Substitutions in a minibinder against a bacterial nucleotidyltransferase domain protein

The target is a nucleotidyltransferase domain-containing protein from Gammaproteobacteria.

Target sequence: MINTSPLLNYVSSHHDIKAINQWRTDVEKQLQDSYENGQSIREIIKARSDLVDEALVFLWKYAELDQSKLGLFAVGGYGRREMLPYSDVDIMILSEDEISEENEKRISTFISSLWDVGNFKPGISVRTIQSCVE

Starting minibinder: SSREEEIAKIEAKIEDLRTNIGEPIEATRRRLDRLEDEDDPDVKAGYKEVDRFEKKYKEALAELQKRLAALQ

Predicted structure:
């Protein structure tokens, strides 16, 4: 198991999601150091996926989506835990029904956060299950 | 024919649903299965959400399959 610095140590002390930028820089260095000290490339790839998970869970809560009925799902290479250093982070935001104006604003905050911090290069789709059957 | 066109539209919807909804739900369940802290509120909430969406996905898939069967 590869140890990396927790995201919460960075964001709780700064009150600013931009602290994620420094966190990402530090944890990527920790992964590189682990690779150079003999950790397998497979473990590095998996650990990077776990770091992305940690950040997504935090940003989801930051946007107040954790109290919504919306779901956040991993897709593509991220979904398969096949994260290479420059892989896109592909996600799907899923709703059962029509998305309220309030939740559209929360989604916008979440998406903006992903583009603004951490260098995630997100690929984002927003879907409703009802529209798939209509 | 218009019957063949409707069959193709339903088949495309089924494929879209499986590929673009079903597969992500399953992938996310597998990620939750790999987490070691079952008592973490985020992990518990994640399973609850995955279960809810999986149920709705299966209901949607069954509806489309029923429509397809009715045309064949």
């Amino acid at each position: 198991m590869i140890n990396t610095s927790p995201l919460l140590n960075y964001v709780s002390s700064h009150h600013d999601i931009k602290a994620i930028n420094q966190w990402r820089t530090d944890v990527e260095k920790q992964l590189q150091d682990s690779y150079e000290n003999g950790q397998s490339i497979r473990e590095i790839i998996k650990a990077r996926s776990d770091l992305v998970d940690e950040a997504l869970v935090f940003l989801w809560k930051y946007a107040e989506l954790d109290q919504s009925k919306l779901g956040l799902f991993a897709v593509g290479g991220y979904g398969r835990r096949e994260m290479l250093p420059y892989s896109d982070v592909d996600i799907m935001i899923l709703s059962e029904d029509e998305i309220s104006e309030e939740n559209e604003k929360r989604i916008s905050t979440f998406i903006s956060s992903l583009w603004d911090v951490g260098n995630f290069k997100p690929g984002i789709s927003v879907r409703t299950i009802q529209s798939c059957v209509e | 024919s218009s019957r063949e066109e409707e069959i193709a539209k339903i088949e495309a919807k089924i494929e879209d649903l499986r590929t673009n909804i079903g597969e992500p739900i399953e992938a996310t369940r597998r990620r939750l299965d790999r987490l070691e802290d079952e008592d973490d509120p985020d992990v518990k909430a994640g399973y609850k959400e995955v279960d809810r969406f999986e149920k709705k996905y299966k209901e949607a898939l069954a509806e489309l399959q029923k429509r397809l069967a009715a045309l064949q």

Nothing here is measured in a lab: every structure is a prediction, and each effect is judged from the computed interface.

The first step is A27F, in the binder's first helix, where the alanine rests against target G79. Predicted binding by this variant resembles that of the starting design, which remains the working design. The phenylalanine reaches target R80 as well, but binder T28 loses its hydrogen bond to the backbone of target A74, so gains and losses may cancel.

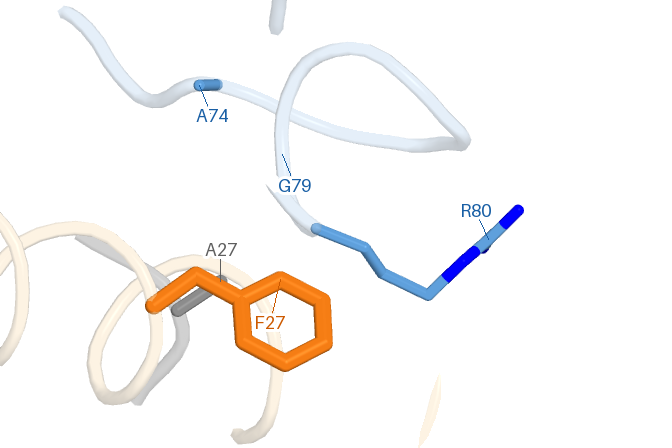
A27F near target A74, G79 and R80, with the old side chain gray, the new one orange and target residues blue. In every panel, a dashed line is a polar contact in that particular model; a bond that most other predictions lack is treated as absent in the text.

Next comes F53I, in the second helix, where the ring lies against target L70, G71, F73, L94, S95 and E96. Introduced into the binder, it gives a predicted affinity that is severely compromised. Isoleucine keeps only F73 and L94. A short, branched side chain probably cannot cover the broad patch that a flat ring does.

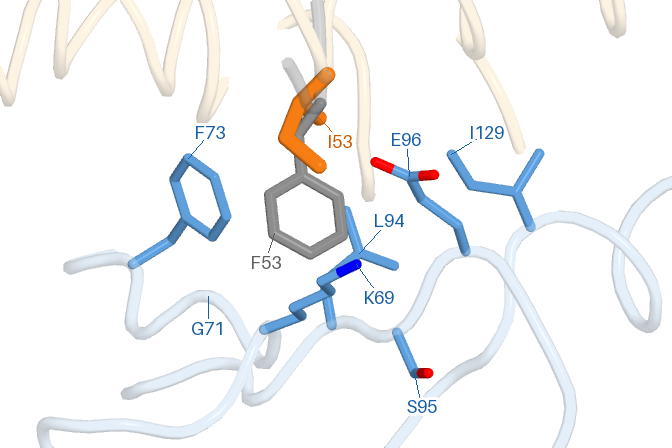
F53I with target G71, F73, L94, S95 and E96.

R34Y replaces a first-helix arginine that presses against target R81, positive charge beside positive charge. In the model, it appears to be neutral, and it is not kept. Tyrosine still touches R81 and removes the like-charge pairing, which suggests that this repulsion costs little.

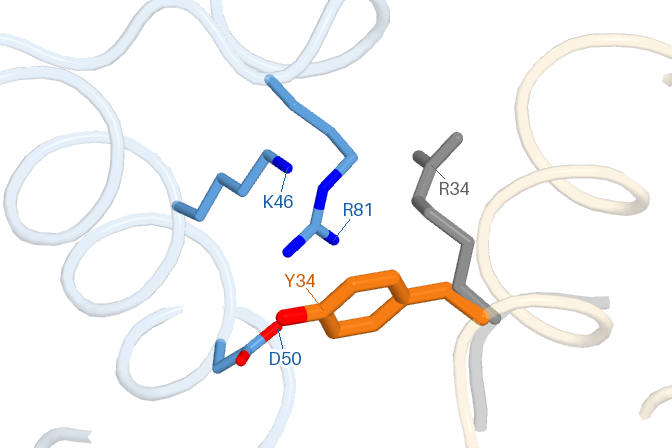
R34Y with target K46, D50 and R81.

The next step pairs A27I, beside target G79, with F53H, on the patch around target F73 and L94. Predicted binding trails that of the working design. Isoleucine still meets G79. Histidine holds F73 and L94 and hydrogen-bonds to the backbone of target K69, but loses the rest of the patch. A smaller, more polar ring is a plausible cause, though A27I may contribute.

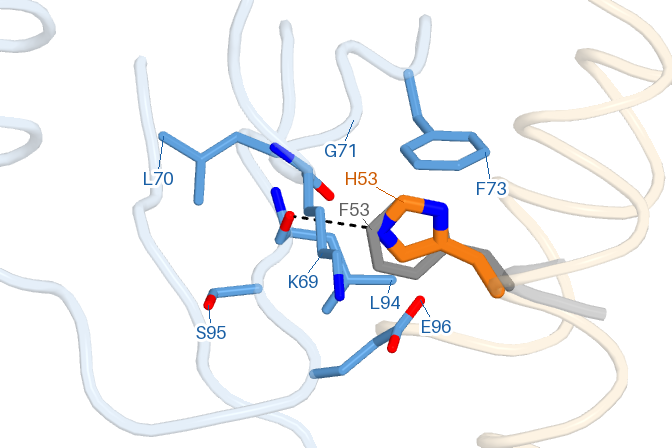
F53H with target K69, F73, L94 and E96.

V50E and R52K both fall in the second helix. The valine only grazes target F73, while the arginine hydrogen-bonds to the backbone of target K69 and forms a salt bridge with target E96. Together they give a computed affinity that is reduced. Lysine preserves both polar links and glutamate remains marginal, so the local contacts do not explain the drop.

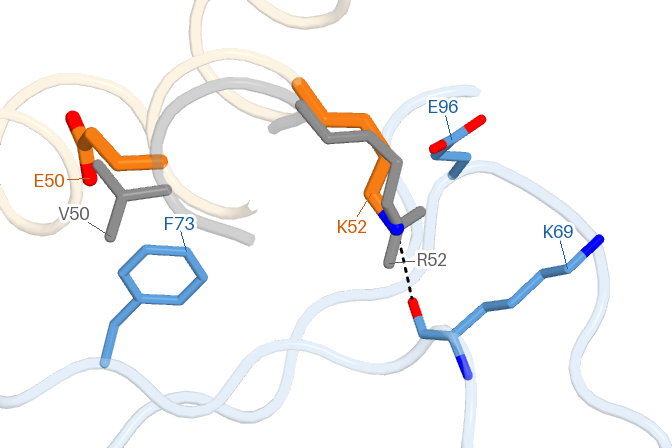
R52K and V50E with target K69, F73 and E96.

L64W enlarges a second-helix leucine that sits against target V133. In the prediction, it appears to compromise binding. Tryptophan leaves V133 for target S131 and C132 and hydrogen-bonds to the backbone of target Q130, while binder L17 loses C132. The bulky ring may be displacing a fit that already works.

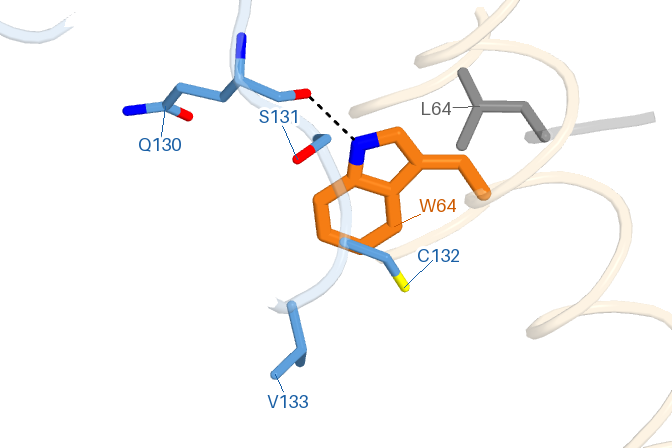
L64W with target Q130, S131, C132 and V133.

K56L changes a second-helix lysine that leans on target E96 without forming a salt bridge. Predicted binding surpasses that of the working design, and K56L is carried forward. Leucine touches both E96 and target I129, and binder F53 now reaches I129 too. A nonpolar neighbor probably helps extend the hydrophobic cluster around the ring.

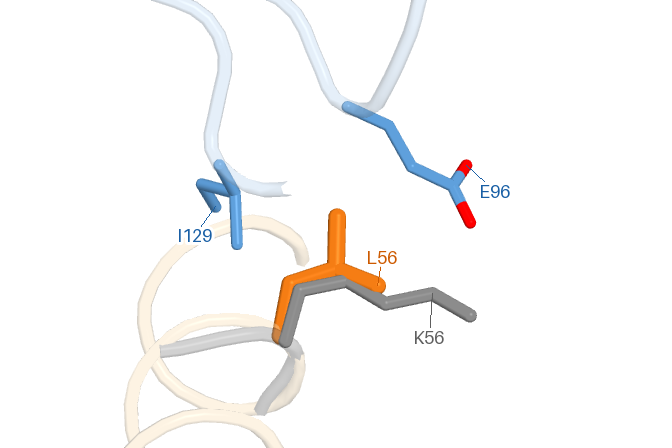
K56L with target E96 and I129.

P24L and T28Q sit a turn apart in the first helix. The proline contacts target V75 and M92, and the threonine touches target F73 and hydrogen-bonds to the backbone of target A74. Added to the binder, the pair gives a modelled affinity that is improved, and both join K56L in the working design. Leucine nestles against target F73, M92 and L94, while the longer glutamine bonds to the backbone of both L72 and A74. Better packing, added hydrogen bonding and removal of a proline from a helix could all help, and this step cannot separate them.

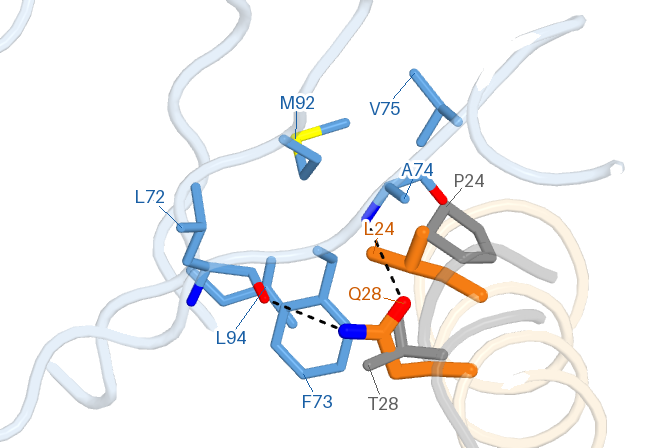
P24L and T28Q with target L72, F73, A74, M92 and L94.

Earlier in that helix, K13M replaces a lysine that now only brushes target C132, V133 and E134, and D16E lengthens an aspartate paired with target R127. By the calculation, they appear to be neutral and are left behind. Methionine settles against V133 and E134, but glutamate finds no stable partner. Either the effects offset each other or neither matters much.

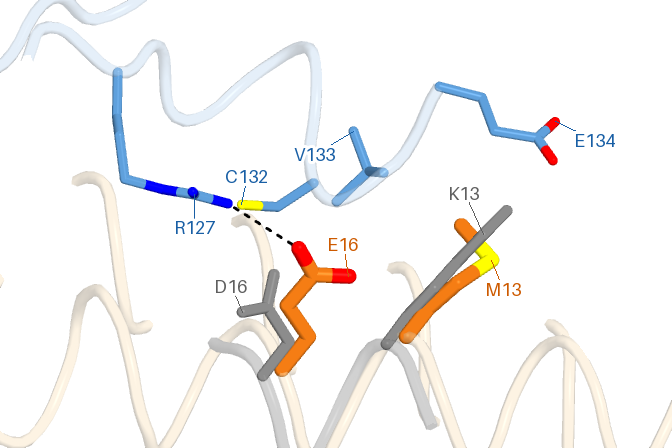
K13M and D16E with target R127, C132, V133 and E134.

L17Y alters a leucine resting on target C132, and Y57L a second-helix tyrosine that just skims target I129. Predicted binding falls far behind that of the working design. The binder shifts on the target: the new tyrosine meets target M92, the new leucine grazes target F73, and binder Q28 loses its hydrogen bonds to the target backbone. Either substitution might have upset the packing that positions the helices.

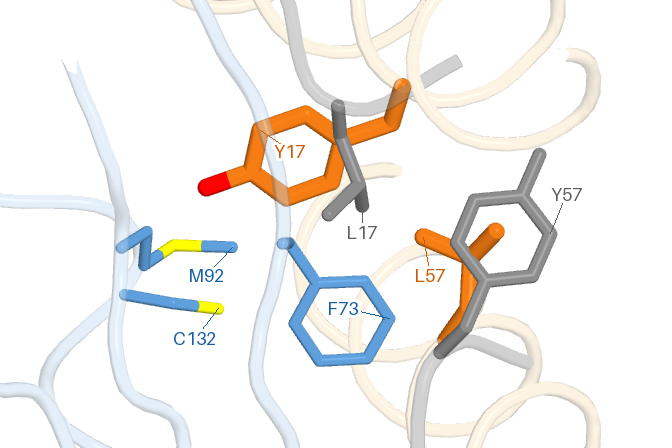
L17Y and Y57L with target F73, M92 and C132, the old binder laid onto the new pose.

R31M and F53V change a residue in each helix. The arginine forms a salt bridge with target D53, hydrogen-bonds to the backbone of target Y78 and G79, and touches A74 and R81. The phenylalanine covers the target's patch around F73, L94 and I129. Made together, they give a predicted affinity that is sharply reduced. The model cannot place this binder with confidence, so there are no contacts to read. Methionine lacks arginine's polar tip and valine is much smaller than the ring, so both may be responsible.

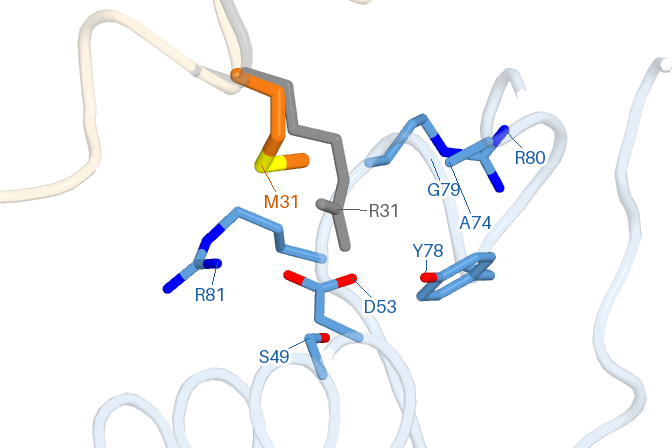
R31M with target D53, Y78, G79 and R81, the variant laid onto the earlier design's pose.

F53W enlarges the ring on that same patch, and L56F enlarges the leucine beside target E96. In the model, the pair appears to weaken binding. Tryptophan keeps the old ring's partners and the new phenylalanine touches target E96 and I129, but binder L24 loses target L94 and binder Q28 its bond to target L72. The extra bulk may nudge the first helix out of place.

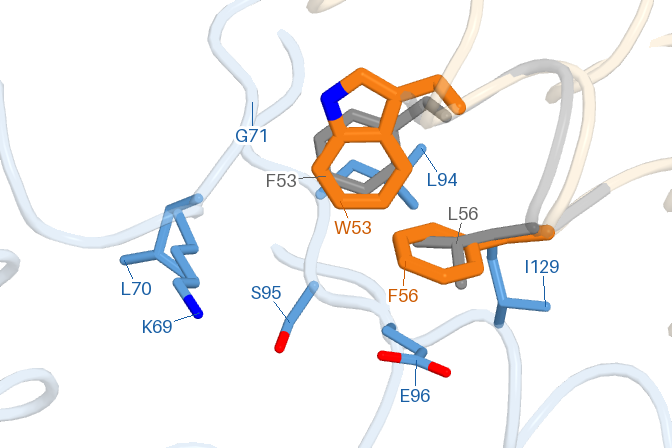
F53W and L56F with target L70, G71, L94, E96 and I129.

L24F replaces the leucine against target F73, M92 and L94, and L64V shortens the one on target V133. Computed binding is weaker than that of the working design. Valine keeps V133, whereas phenylalanine gives up F73 and L94 and lies on target V75 and M92. The ring may be too large for the leucine's niche, although L64V is not tested alone.

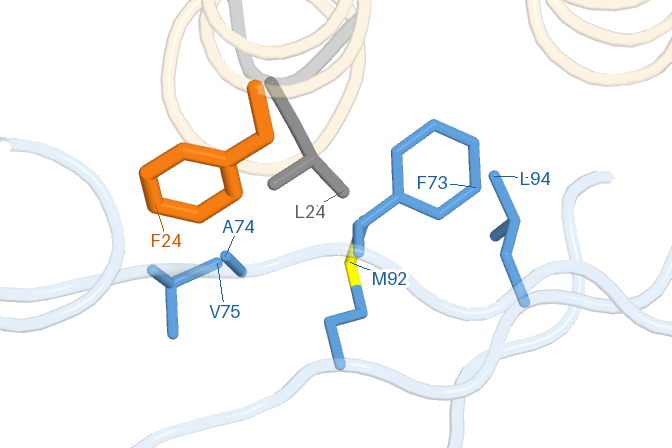
L24F with target F73, V75, M92 and L94.

E49R reverses the charge of a second-helix glutamate that touches target G71 and hydrogen-bonds to the backbone of L72. It comes with F53M, which replaces the ring on the target's F73 and L94 patch. Introduced into the binder, they give an expected affinity that is badly compromised, and the model finds no reliable placement. Losing the ring fits the earlier results, but the charge reversal could also contribute.

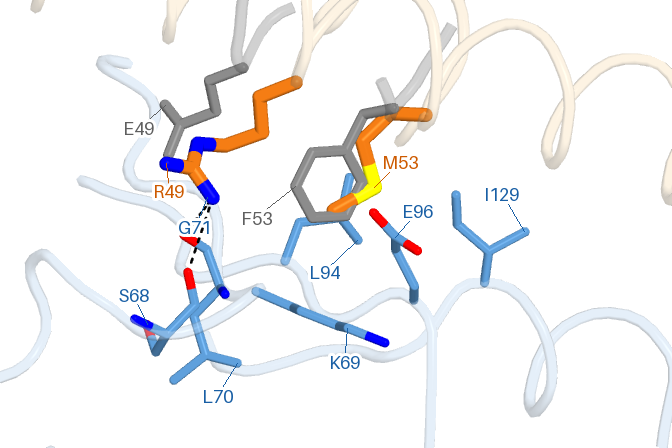
F53M and E49R with target L70, G71, L94, E96 and I129.

R31Y, on its own, replaces the arginine linked to target D53, Y78 and G79. In the prediction, it appears to damage binding severely. Tyrosine touches only target R81, with the salt bridge and backbone hydrogen bonds gone. This site probably needs arginine's reach, charge and hydrogen-bond donors, despite the like charge on R81.

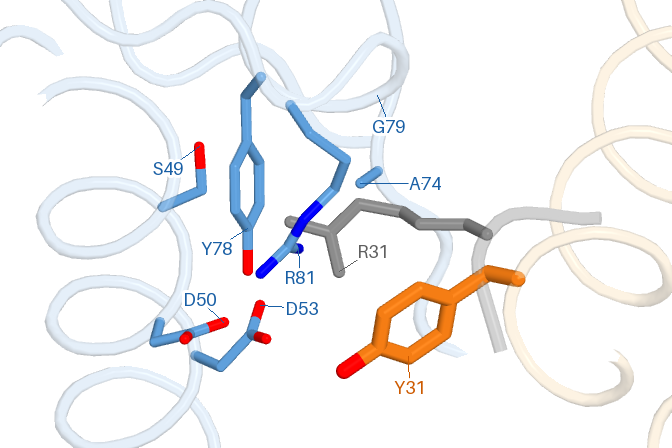
R31Y with target D53, Y78, G79 and R81.

E49I puts a hydrophobic side chain in place of the glutamate at target G71 and L72. Predicted binding is close to that of the working design, which stays unchanged. Isoleucine trades those contacts for one with target F73, suggesting that the glutamate's hydrogen bond is replaceable.

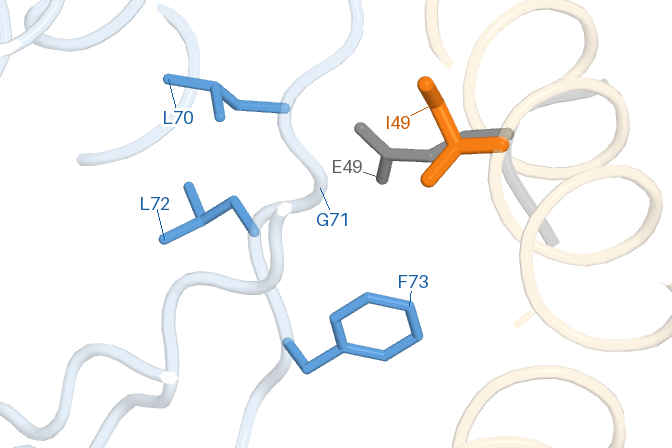
E49I with target G71, L72 and F73.

L17F enlarges the leucine on target C132, while L24V trims the one against target F73, M92 and L94. Together they give a modelled affinity that is conserved, and neither is adopted. Phenylalanine adds target I129. Valine swaps L94 for target V75, and binder I25 picks up L94, which may compensate.

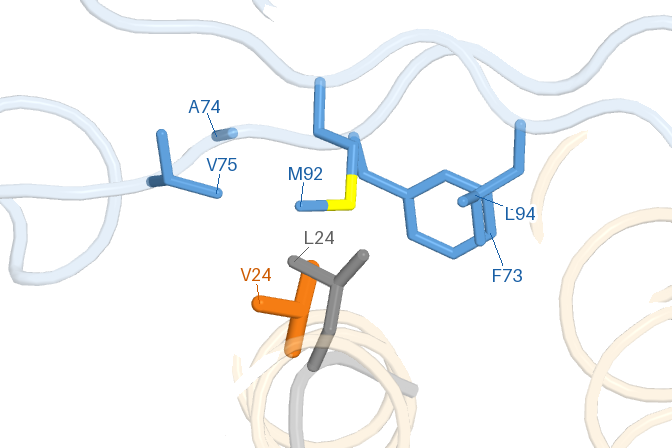
L24V with target F73, V75, M92 and L94.

Another step combines L17F, at target C132, with D16N, which neutralizes the aspartate paired with target R127. By the calculation, this appears to leave binding about the same, and the working design stands. Phenylalanine spreads over target I129, C132 and V133, while asparagine makes no lasting contact. The salt bridge seems dispensable, unless the added packing masks its loss.

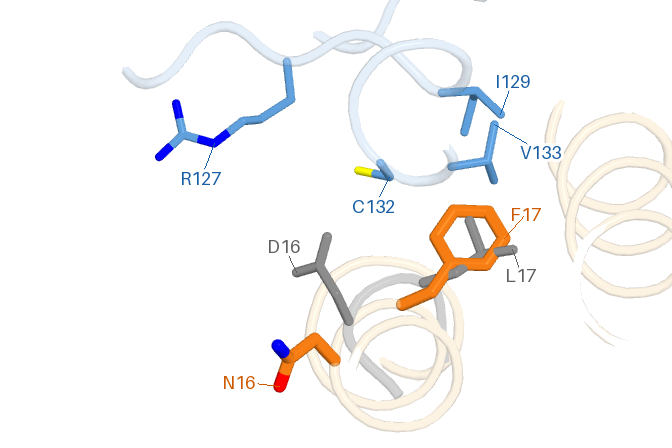
L17F and D16N with target R127, I129, C132 and V133.

The best design overall carries P24L, T28Q and K56L. It is predicted to bind better than the starting design, with a confidently modelled interface.

Final sequence: SSREEEIAKIEAKIEDLRTNIGELIEAQRRRLDRLEDEDDPDVKAGYKEVDRFEKLYKEALAELQKRLAALQ

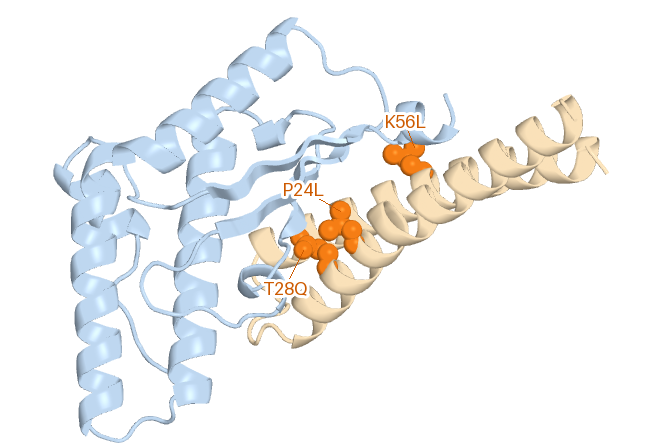
The whole final complex, with the target pale blue, the binder pale orange and the side chains that differ from the start as orange spheres.

For this target, the predictions favor two anchors on the binder: arginine at 31, to meet target D53 and the backbone of Y78 and G79, and phenylalanine at 53, to cover the patch around target F73 and L94. Every variant that changes either does worse, although only R31Y and F53I isolate the effect. Around these anchors, they favor leucine at binder 56, near target E96 and I129, and the combination of leucine at 24 for hydrophobic packing with glutamine at 28 for the backbone of target L72 and A74.

Binder positions 13, 16, 27, 34 and 49 accept some substitutions without predicted gain, as does 17 with phenylalanine. The predictions argue against tryptophan at binder 64, where leucine suits target V133, and against the pairs that put larger rings at 24 or at 53 and 56. They also disfavor L17Y with Y57L and V50E with R52K. Across these steps, a moderate side chain that fits is generally favored over added bulk.